# Reading the Surface of an ArsR-Family Regulator Through a Small Helical Binder

## The surface and the starting design

The surface covered here is a mostly greasy patch built from several helices and a short loop, with a few charged residues around it. It belongs to an ArsR family transcriptional regulator from *Microbacterium*, and the binder laid across it is a 77-residue helical minibinder. Every structure and every effect on binding described below was computed; none was measured.

Target sequence: MSERNGLAIADVQRALGLSSVRVGIIRAAARGPVTAQDLMTELKVSRATLAPHTEALIAAGILVQQKDPTRAGARAGFNRLVWSVNPSVLADHLTVLSQSFSDGE

Starting binder sequence: MKNLFKEFFSKKERRKILKGFQEVMFNLIKSLAKEKGIPEEELEKFLKEVDELLKQGASDATILLFAIRFFKKIAAQ

The two are predicted to dock like this:
């Protein structure tokens, strides 16, 4: 068990997933705030493919969902959601991940 | 302690994923350094140290952990 952040490797594996899509979401959101459409376009996936990954990342606290205060013309965008990475939470997860490769040697 | 990450991904895939997370941490470091006004000299020193680790053959996980430690260091400033 990790003394510093309270995360077990099992929790980190669950949050970071075993999926290139989920890793891709983290990489995109780390560069700046993104919408679902941004992610679908960049990662070339459907909304249905994204949904379980974004939900898992939000549940872990790695992804933060906010309402976009600027509405641009589109009727479906009344409460357009934007996702960003919580840098501290992600760093804690990646610490545990990195240590698991070192400690397992 | 069983690491499922090691079990489900090949060595090549794990390397790709770890390098991707290194890139994520470099991006987060850049953003935080700008936000906090961290001197460019300190960031340059960090980047030189990463380059030194690469030349020494440090593992991808070691480089990732080094980047995380630097991120936490500047976050505490």
């Amino acid at each position: 068990m990790s003394e510093r952040n309270g995360l077990a490797i099992a929790d980190v594996q669950r949050a970071l997933g075993l999926s290139s899509v989920r890793v891709g979401i983290i990489r995109a959101a780390a560069r700046g705030p993104v919408t679902a459409q941004d992610l679908m376009t960049e990662l070339k996936v459907s909304r249905a493919t994204l949904a379980p990954h974004t939900e898992a990342l939000i549940a872990a606290g790695i992804l933060v969902q906010q309402k976009d205060p600027t509405r641009a013309g589109a009727r479906a965008g009344f409460n357009r959601l934007v996702w960003s990475v919580n840098p501290s939470v992600l760093a804690d997860h990646l610490t545990v991940l990195s240590q698991s490769f070192s400690d397992g040697e | 302690m069983k690491n499922l990450f090691k079990e489900f991904f090949s060595k090549k895939e794990r390397r790709k994923i770890l390098k991707g997370f290194q890139e994520v941490m470099f991006n987060l470091i850049k953003s935080l350094a700008k936000e906090k006004g961290i001197p460019e000299e300190e960031l340059e020193k960090f980047l030189k140290e990463v380059d030194e680790l690469l030349k020494q053959g440090a593992s991808d996980a070691t480089i990732l952990l080094f980047a995380i430690r630097f991120f936490k260091k500047i976050a505490a400033q």

On the target, Leu16, Leu18, Val23, Ile26, Leu94, Leu97 and Phe101 supplied much of the greasy area, while Arg27 and Asp92 offered charge. In the starting model, the binder's Phe21 sat in the middle, touching Leu16, Val23, Ile26, Leu94 and Leu97. Its helix 1 lay near the target's Gln13 and Leu18, and its helix 4 ran along the target helix from Pro87 to Phe101. This design was the first template, meaning the design to which each new variant was compared.

## Helix 2 and the N-terminal segment

The first variant put aspartate in place of Leu18 and threonine in place of Val24, both on the binder's helix 2. The pair was predicted to be severely damaging, and the template was kept. Leu18 had rested on the target's Phe101, and Val24 on Arg27 and Ala30. The model no longer settled on a reliable arrangement, so new contacts cannot be read. A likely reason is that both substitutions put polar groups where greasy ones had been.

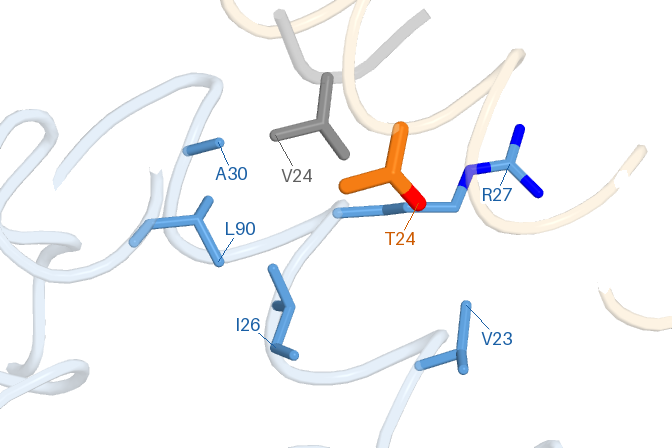
Threonine in place of Val24 (old side chain gray, new one orange), with the target's Val23, Ile26, Arg27, Ala30 and Leu90 in blue. The close-ups each come from a single predicted structure, whose polar contacts are dashed; the description keeps to bonds found in a majority of the models.

The next variant carried glutamine in place of Asn3, isoleucine in place of Leu4, tyrosine in place of Phe8 and leucine in place of Phe21. Predicted binding was greatly reduced, and the template stood. Leu21 kept only Leu94 of the five target residues Phe21 had touched. Gln3 lost the hydrogen bond to Ser100, Ile4 had only slight contact with Gln13, and Tyr8 no longer held Leu18. The smaller side chain at position 21 probably left the centre underfilled, though the four changes cannot be separated.

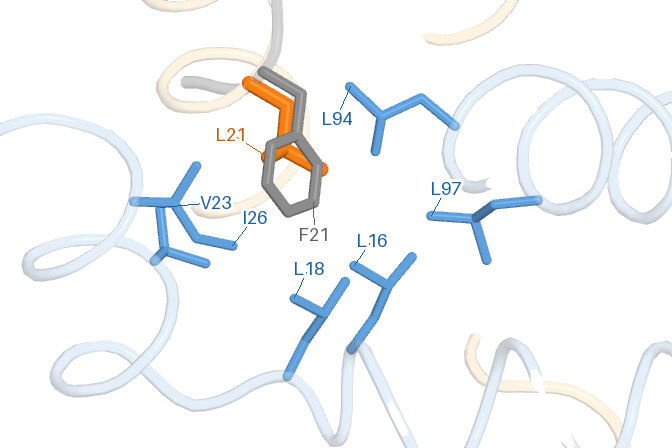
Leucine in place of Phe21, with the target's Leu16, Leu18, Val23, Ile26, Leu94 and Leu97.

Then came valine in place of Lys2, tyrosine in place of Leu4, leucine in place of Glu23 and aspartate in place of Ala61. Together they were predicted to be harmful, so the template did not change. Tyr4 kept its predecessor's contacts with Gln13, including the backbone hydrogen bond, and Asp61 still touched Phe101 while adding Ser98. Leu23, however, could not replace Glu23's salt bridge with the target's Arg27. That lost charge pairing may have contributed.

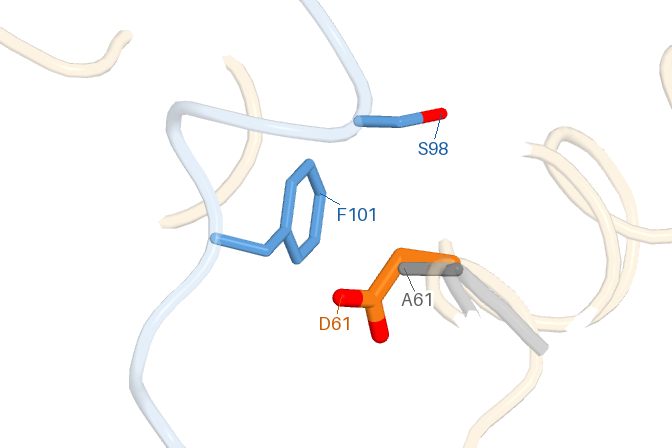
Aspartate in place of Ala61, with the target's Ser98 and Phe101.

## Helix 4 and the outer face of helix 2

A single substitution followed on helix 4: methionine in place of Phe71. The modelled interaction was essentially unchanged, and the template was retained. Phe71 had lain against Pro87 and Ala91; Met71 kept Pro87 but lost Ala91. Methionine is also greasy and fairly long, which may be why the exchange cost so little.

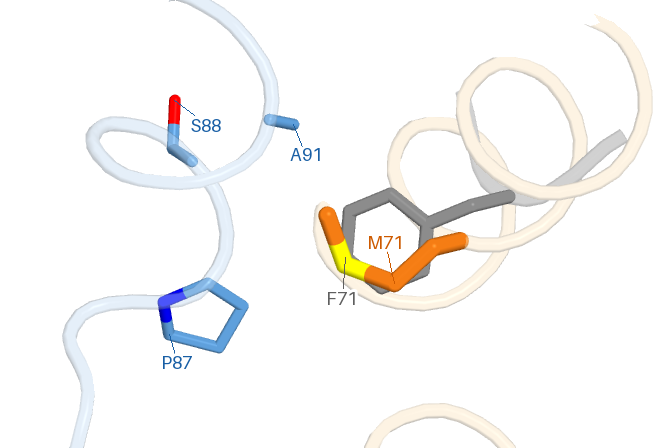
Methionine in place of Phe71, with the target's Pro87, Ser88 and Ala91.

Another variant combined tyrosine in place of Lys2, histidine in place of Phe8, tyrosine in place of Arg14 and alanine in place of Leu18. It was predicted to be strongly damaging and was not carried forward. Tyr14 held Phe101 and gained Leu97, but Ala18 reached nothing steadily and His8 lost its hold on Leu18 of the target. The whole binder also shifted. Loss of greasy bulk at positions 8 and 18 is a plausible cause, with no way to divide the blame.

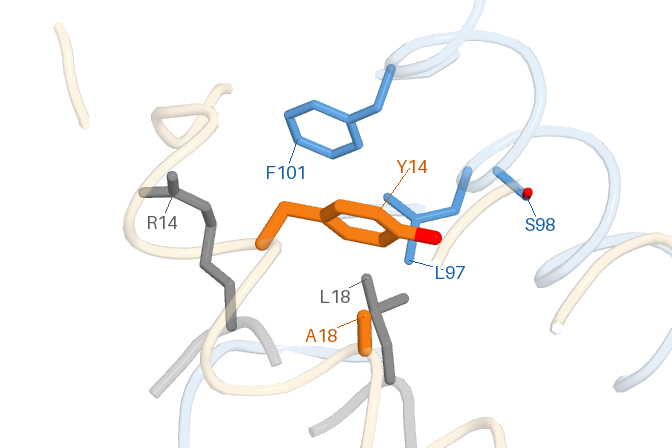
Tyrosine in place of Arg14 and alanine in place of Leu18, with the target's Leu97, Ser98 and Phe101.

Leucine in place of Gly20 was tested alone. It was predicted to be harmless, without a gain, and the template remained. Gly20 had only grazed Arg27, whereas Leu20 rested on both Val23 and Arg27. Val24 lost its contact with Ala30 at the same time, which may have offset the new contact.

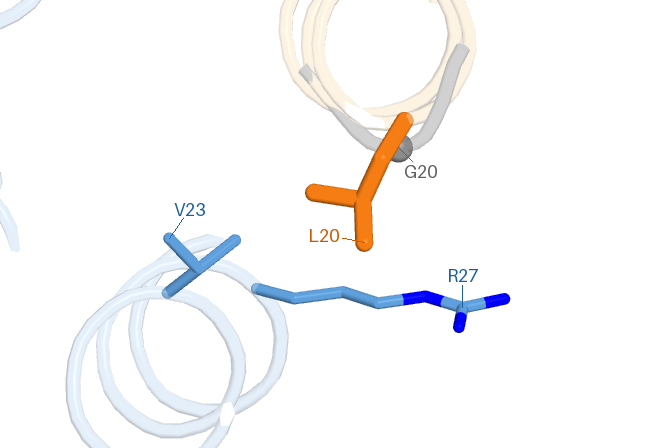
Leucine in place of Gly20, with the target's Val23 and Arg27.

Leucine in place of Lys19 and lysine in place of Glu40 were then tried together. Both were predicted to be tolerated, with binding unchanged, and the template was kept. Neither position had a steady target contact before or after, so little effect would be expected.

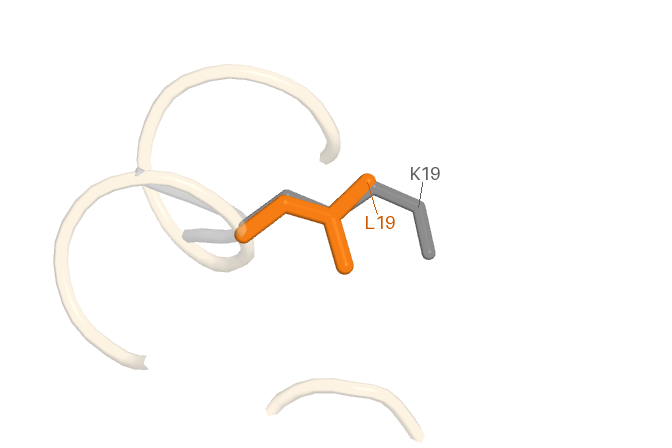
Leucine in place of Lys19, where no target residue is close enough to be drawn.

## Helix 1 beside the target's loop

Next, tyrosine stood in place of Phe5 on helix 1. This lone substitution was predicted to be advantageous, and the variant became the new template. Phe5 had touched Leu18, Leu97 and Phe101. Tyr5 kept the two leucines, gained packing on Gln13, and formed a side-chain hydrogen bond to the backbone of Gly17, although the Phe101 contact went. Tyrosine pairs an aromatic ring with a polar hydroxyl, a good match for a greasy patch beside an exposed loop backbone.

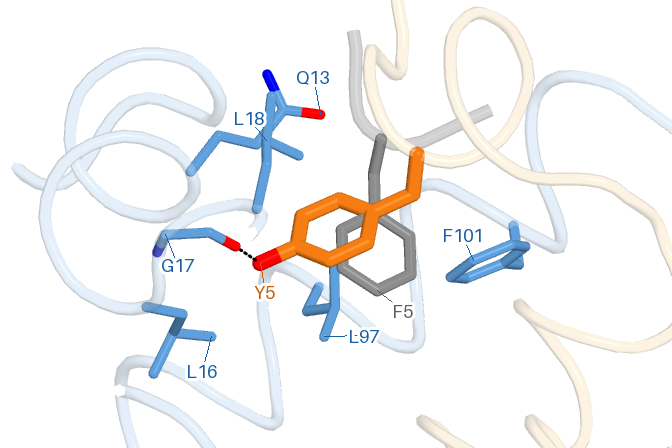
Tyrosine in place of Phe5, with the target's Gln13, Leu16, Gly17, Leu18, Leu97 and Phe101.

One turn along, leucine replaced Phe8. Predicted binding was unchanged, and the Tyr5 template went forward. Phe8 had packed on the target's Leu18, which Leu8 only brushed. The contact was small to begin with, and the new side chain was still greasy, which may explain the tolerance.

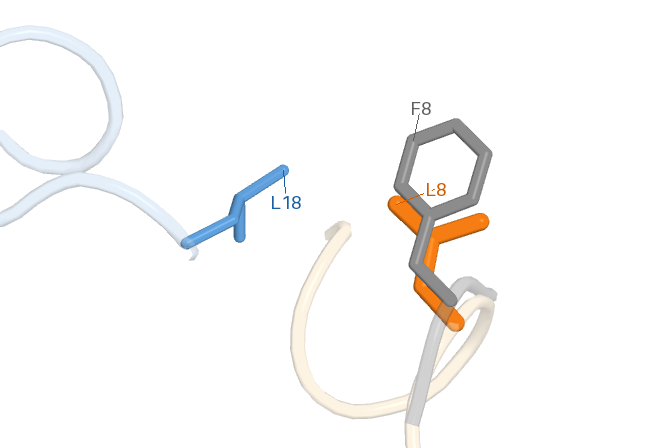
Leucine in place of Phe8, with the target's Leu18.

## The seam around Leu94 and Leu97

Phenylalanine in place of Ile17 and threonine in place of Ile68 arrived together. The pair was predicted to be helpful, and this variant became the template. Ile17 had made no steady contact, while Phe17 lay on Val23 and Leu97. Thr68 still touched Leu94 and added a hydrogen bond to Thr95. Extra greasy area on one side and a polar partner on the other both fit the result, but neither was tested alone.

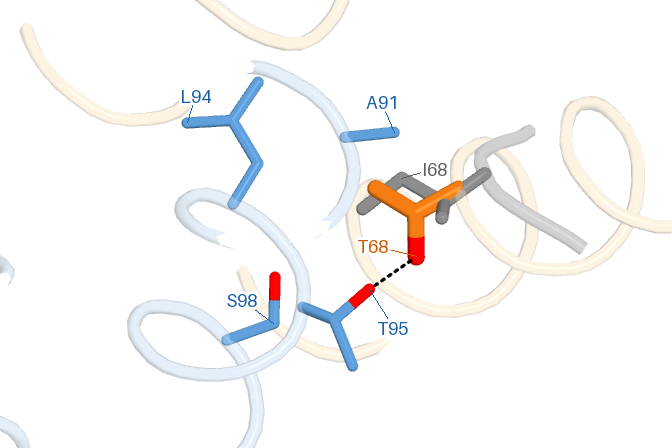
Threonine in place of Ile68, with the target's Ala91, Leu94, Thr95 and Ser98.

Four substitutions came next: phenylalanine in place of Leu4, phenylalanine in place of Lys6, methionine in place of Leu18 and glutamate in place of Lys72. The modelled interaction became weaker, and the template was unchanged. Met18 kept its contacts with Leu97 and Phe101. Phe4 lost Gln13, and Phe6 held Phe101 but gave up a salt bridge with Glu105. Glu72 replaced a lysine paired with Asp92, leaving two negative charges close together, a likely part of the problem.

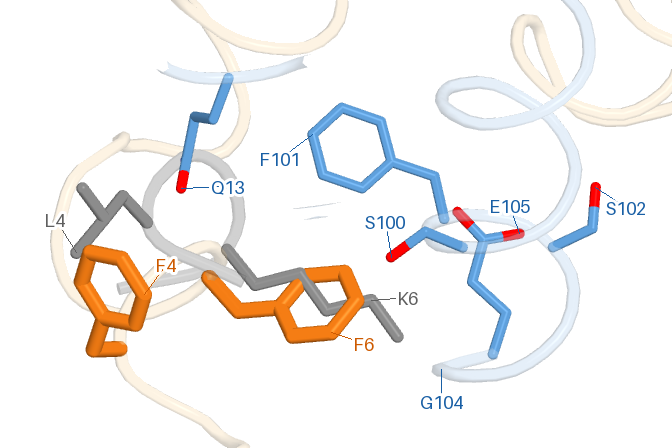
Phenylalanine in place of Lys6 and of Leu4, with the target's Gln13, Ser100, Phe101, Ser102, Gly104 and Glu105.

A further variant had isoleucine in place of Leu4, tyrosine in place of Phe21, glycine in place of Ala33 and tryptophan in place of Phe71. The set was predicted to be advantageous and was adopted as the template. Ile4 kept Gln13 and added Leu18; Tyr21 kept every partner of Phe21 except Leu97; Trp71 added Ser88 to Pro87 and Ala91. Position 33 touched nothing steadily in either form. The wider aromatic surface of Trp71 may have helped, but the gain belongs to the set.

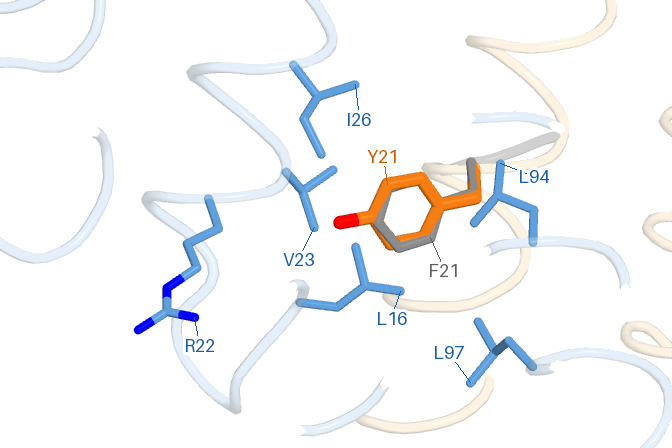
Tyrosine in place of Phe21, with the target's Leu16, Arg22, Val23, Ile26, Leu94 and Leu97.

Lysine in place of Leu64 and lysine in place of Arg69 followed on helix 4. They were predicted to be severely harmful, and the template was not replaced. Leu64 had packed on Leu94, but Lys64 found no steady partner; position 69 went from a marginal touch on Gln99 to none. The binder shifted as well. A charged side chain is poorly suited to a leucine contact, so Lys64 is the likelier culprit, though this was not isolated.

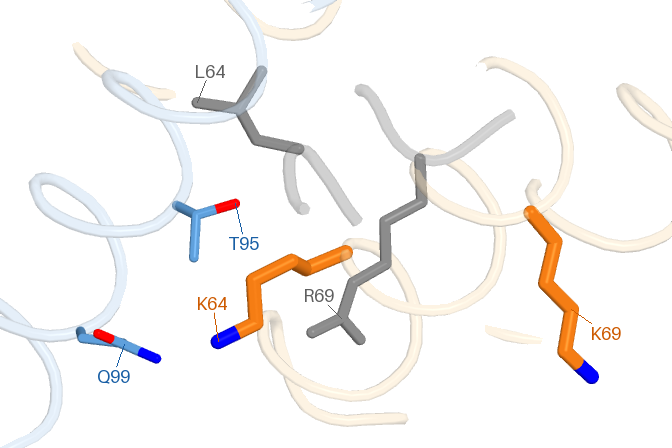
Lysine in place of Leu64 and of Arg69, the old binder laid onto the new pose, with the target's Thr95 and Gln99.

Tryptophan in place of Tyr21 was paired with phenylalanine in place of Leu64. Predicted binding fell sharply, and the template stayed. On paper both gained: Trp21 added Arg22 and Leu90, and Phe64 added Ser98. Yet Asn3 and Lys6 lost Phe101, and Phe17 lost Val23. The added bulk may have disturbed these neighbours, but the contacts do not settle the matter.

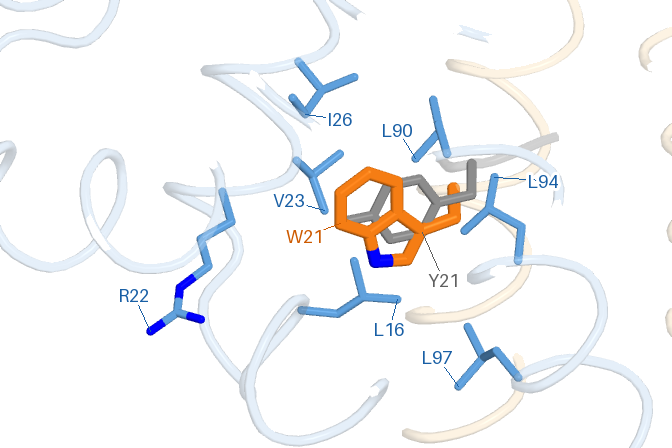
Tryptophan in place of Tyr21, with the target's Leu16, Arg22, Val23, Ile26, Leu90, Leu94 and Leu97.

## From Pro87 to Phe101

Phenylalanine in place of Leu18 and alanine in place of Leu28 were predicted to be damaging together, and the template held. Phe18 kept Phe101 and gained Leu97. Ala28, by contrast, lost Pro87, and Trp71 let go of Ala91. Alanine is probably too small to fill leucine's place, but the pair was not split.

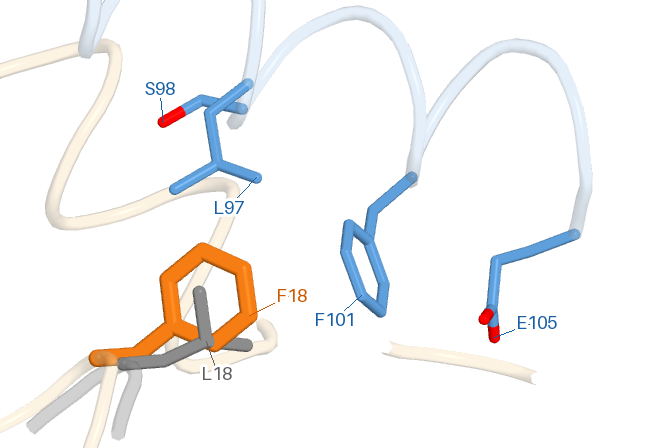
Phenylalanine in place of Leu18, with the target's Leu97, Ser98, Phe101 and Glu105.

Aspartate in place of Thr68 was a lone substitution. It was predicted to be severely damaging, and the template survived it. Thr68's packing on Leu94 and hydrogen bond to Thr95 both disappeared. The new negative charge sat near the target's Asp92, and repulsion between the two is the simplest explanation.

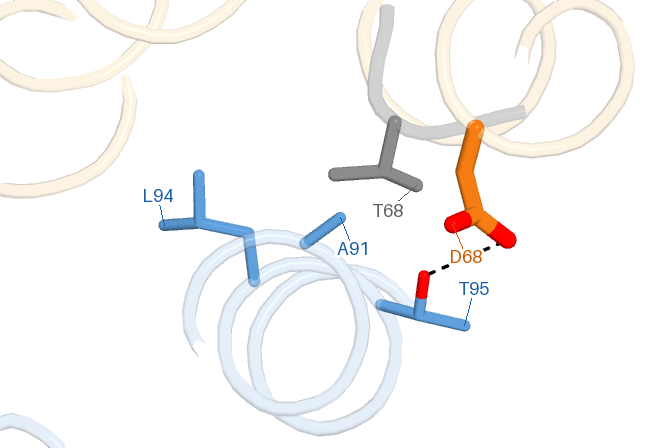
Aspartate in place of Thr68, with the target's Ala91, Leu94 and Thr95.

Finally, one variant placed tyrosine in place of Asn3, isoleucine in place of Tyr5, isoleucine in place of Phe8 and asparagine in place of Ala61. Predicted binding was reduced, and the template was left alone. Tyr3, Ile5 and Ile8 all lacked steady partners, so the links to Ser100, Gly17 and Leu18 were gone. Asn61 did gain a hydrogen bond to the backbone of Ser98. Isoleucine has no hydroxyl to replace Tyr5's polar contact, which may account for part of the loss.

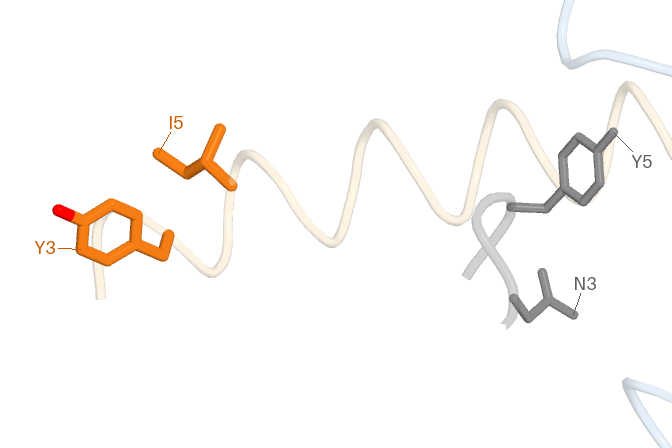
Isoleucine in place of Tyr5 and tyrosine in place of Asn3, the old binder laid onto the new pose, with no target residue close enough to be drawn.

The best design overall was therefore the template carrying Ile4, Tyr5, Phe17, Tyr21, Gly33, Thr68 and Trp71. It was predicted to bind far better than the starting design, with a confidently modelled interface.

Final binder sequence: MKNIYKEFFSKKERRKFLKGYQEVMFNLIKSLGKEKGIPEEELEKFLKEVDELLKQGASDATILLFATRFWKKIAAQ

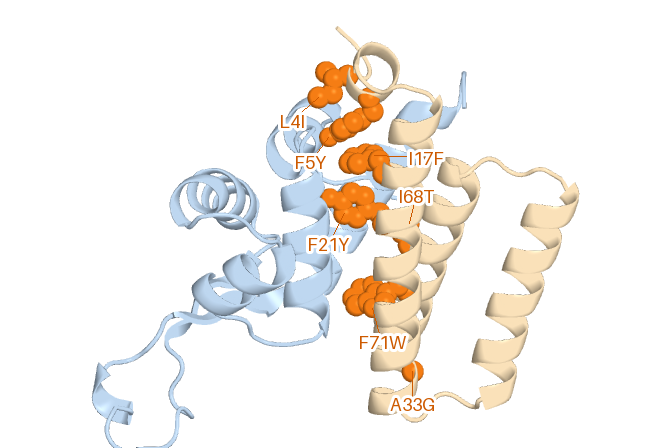
The whole final complex, with the target in pale blue, the binder in pale orange and the side chains that differ from the start as orange spheres.

## What this target wants from a binder

The predictions favor a greasy core with polar groups at selected points. The clearest lessons come from single substitutions. Position 5 favors tyrosine over phenylalanine, joining Leu18 and Leu97 to the backbone of Gly17. Position 68 accepts threonine but not aspartate, which sits too near Asp92. Position 8 can be phenylalanine or leucine, and position 71 tolerated methionine in place of phenylalanine; tryptophan there appeared only within a helpful set.

Other lessons are less certain because changes came together. Position 21 seems to want a mid-sized aromatic, phenylalanine or tyrosine, since variants with leucine or tryptophan fared badly. Leucine remains the best-supported choice at 18, 28 and 64, and phenylalanine at 17 looks promising. Asn3 near Ser100, Glu23 opposite Arg27 and Lys72 opposite Asp92 are worth keeping. What the predictions advise against is negative charge near Asp92, lysine against Leu94, and the assumption that more contacts always mean better predicted binding.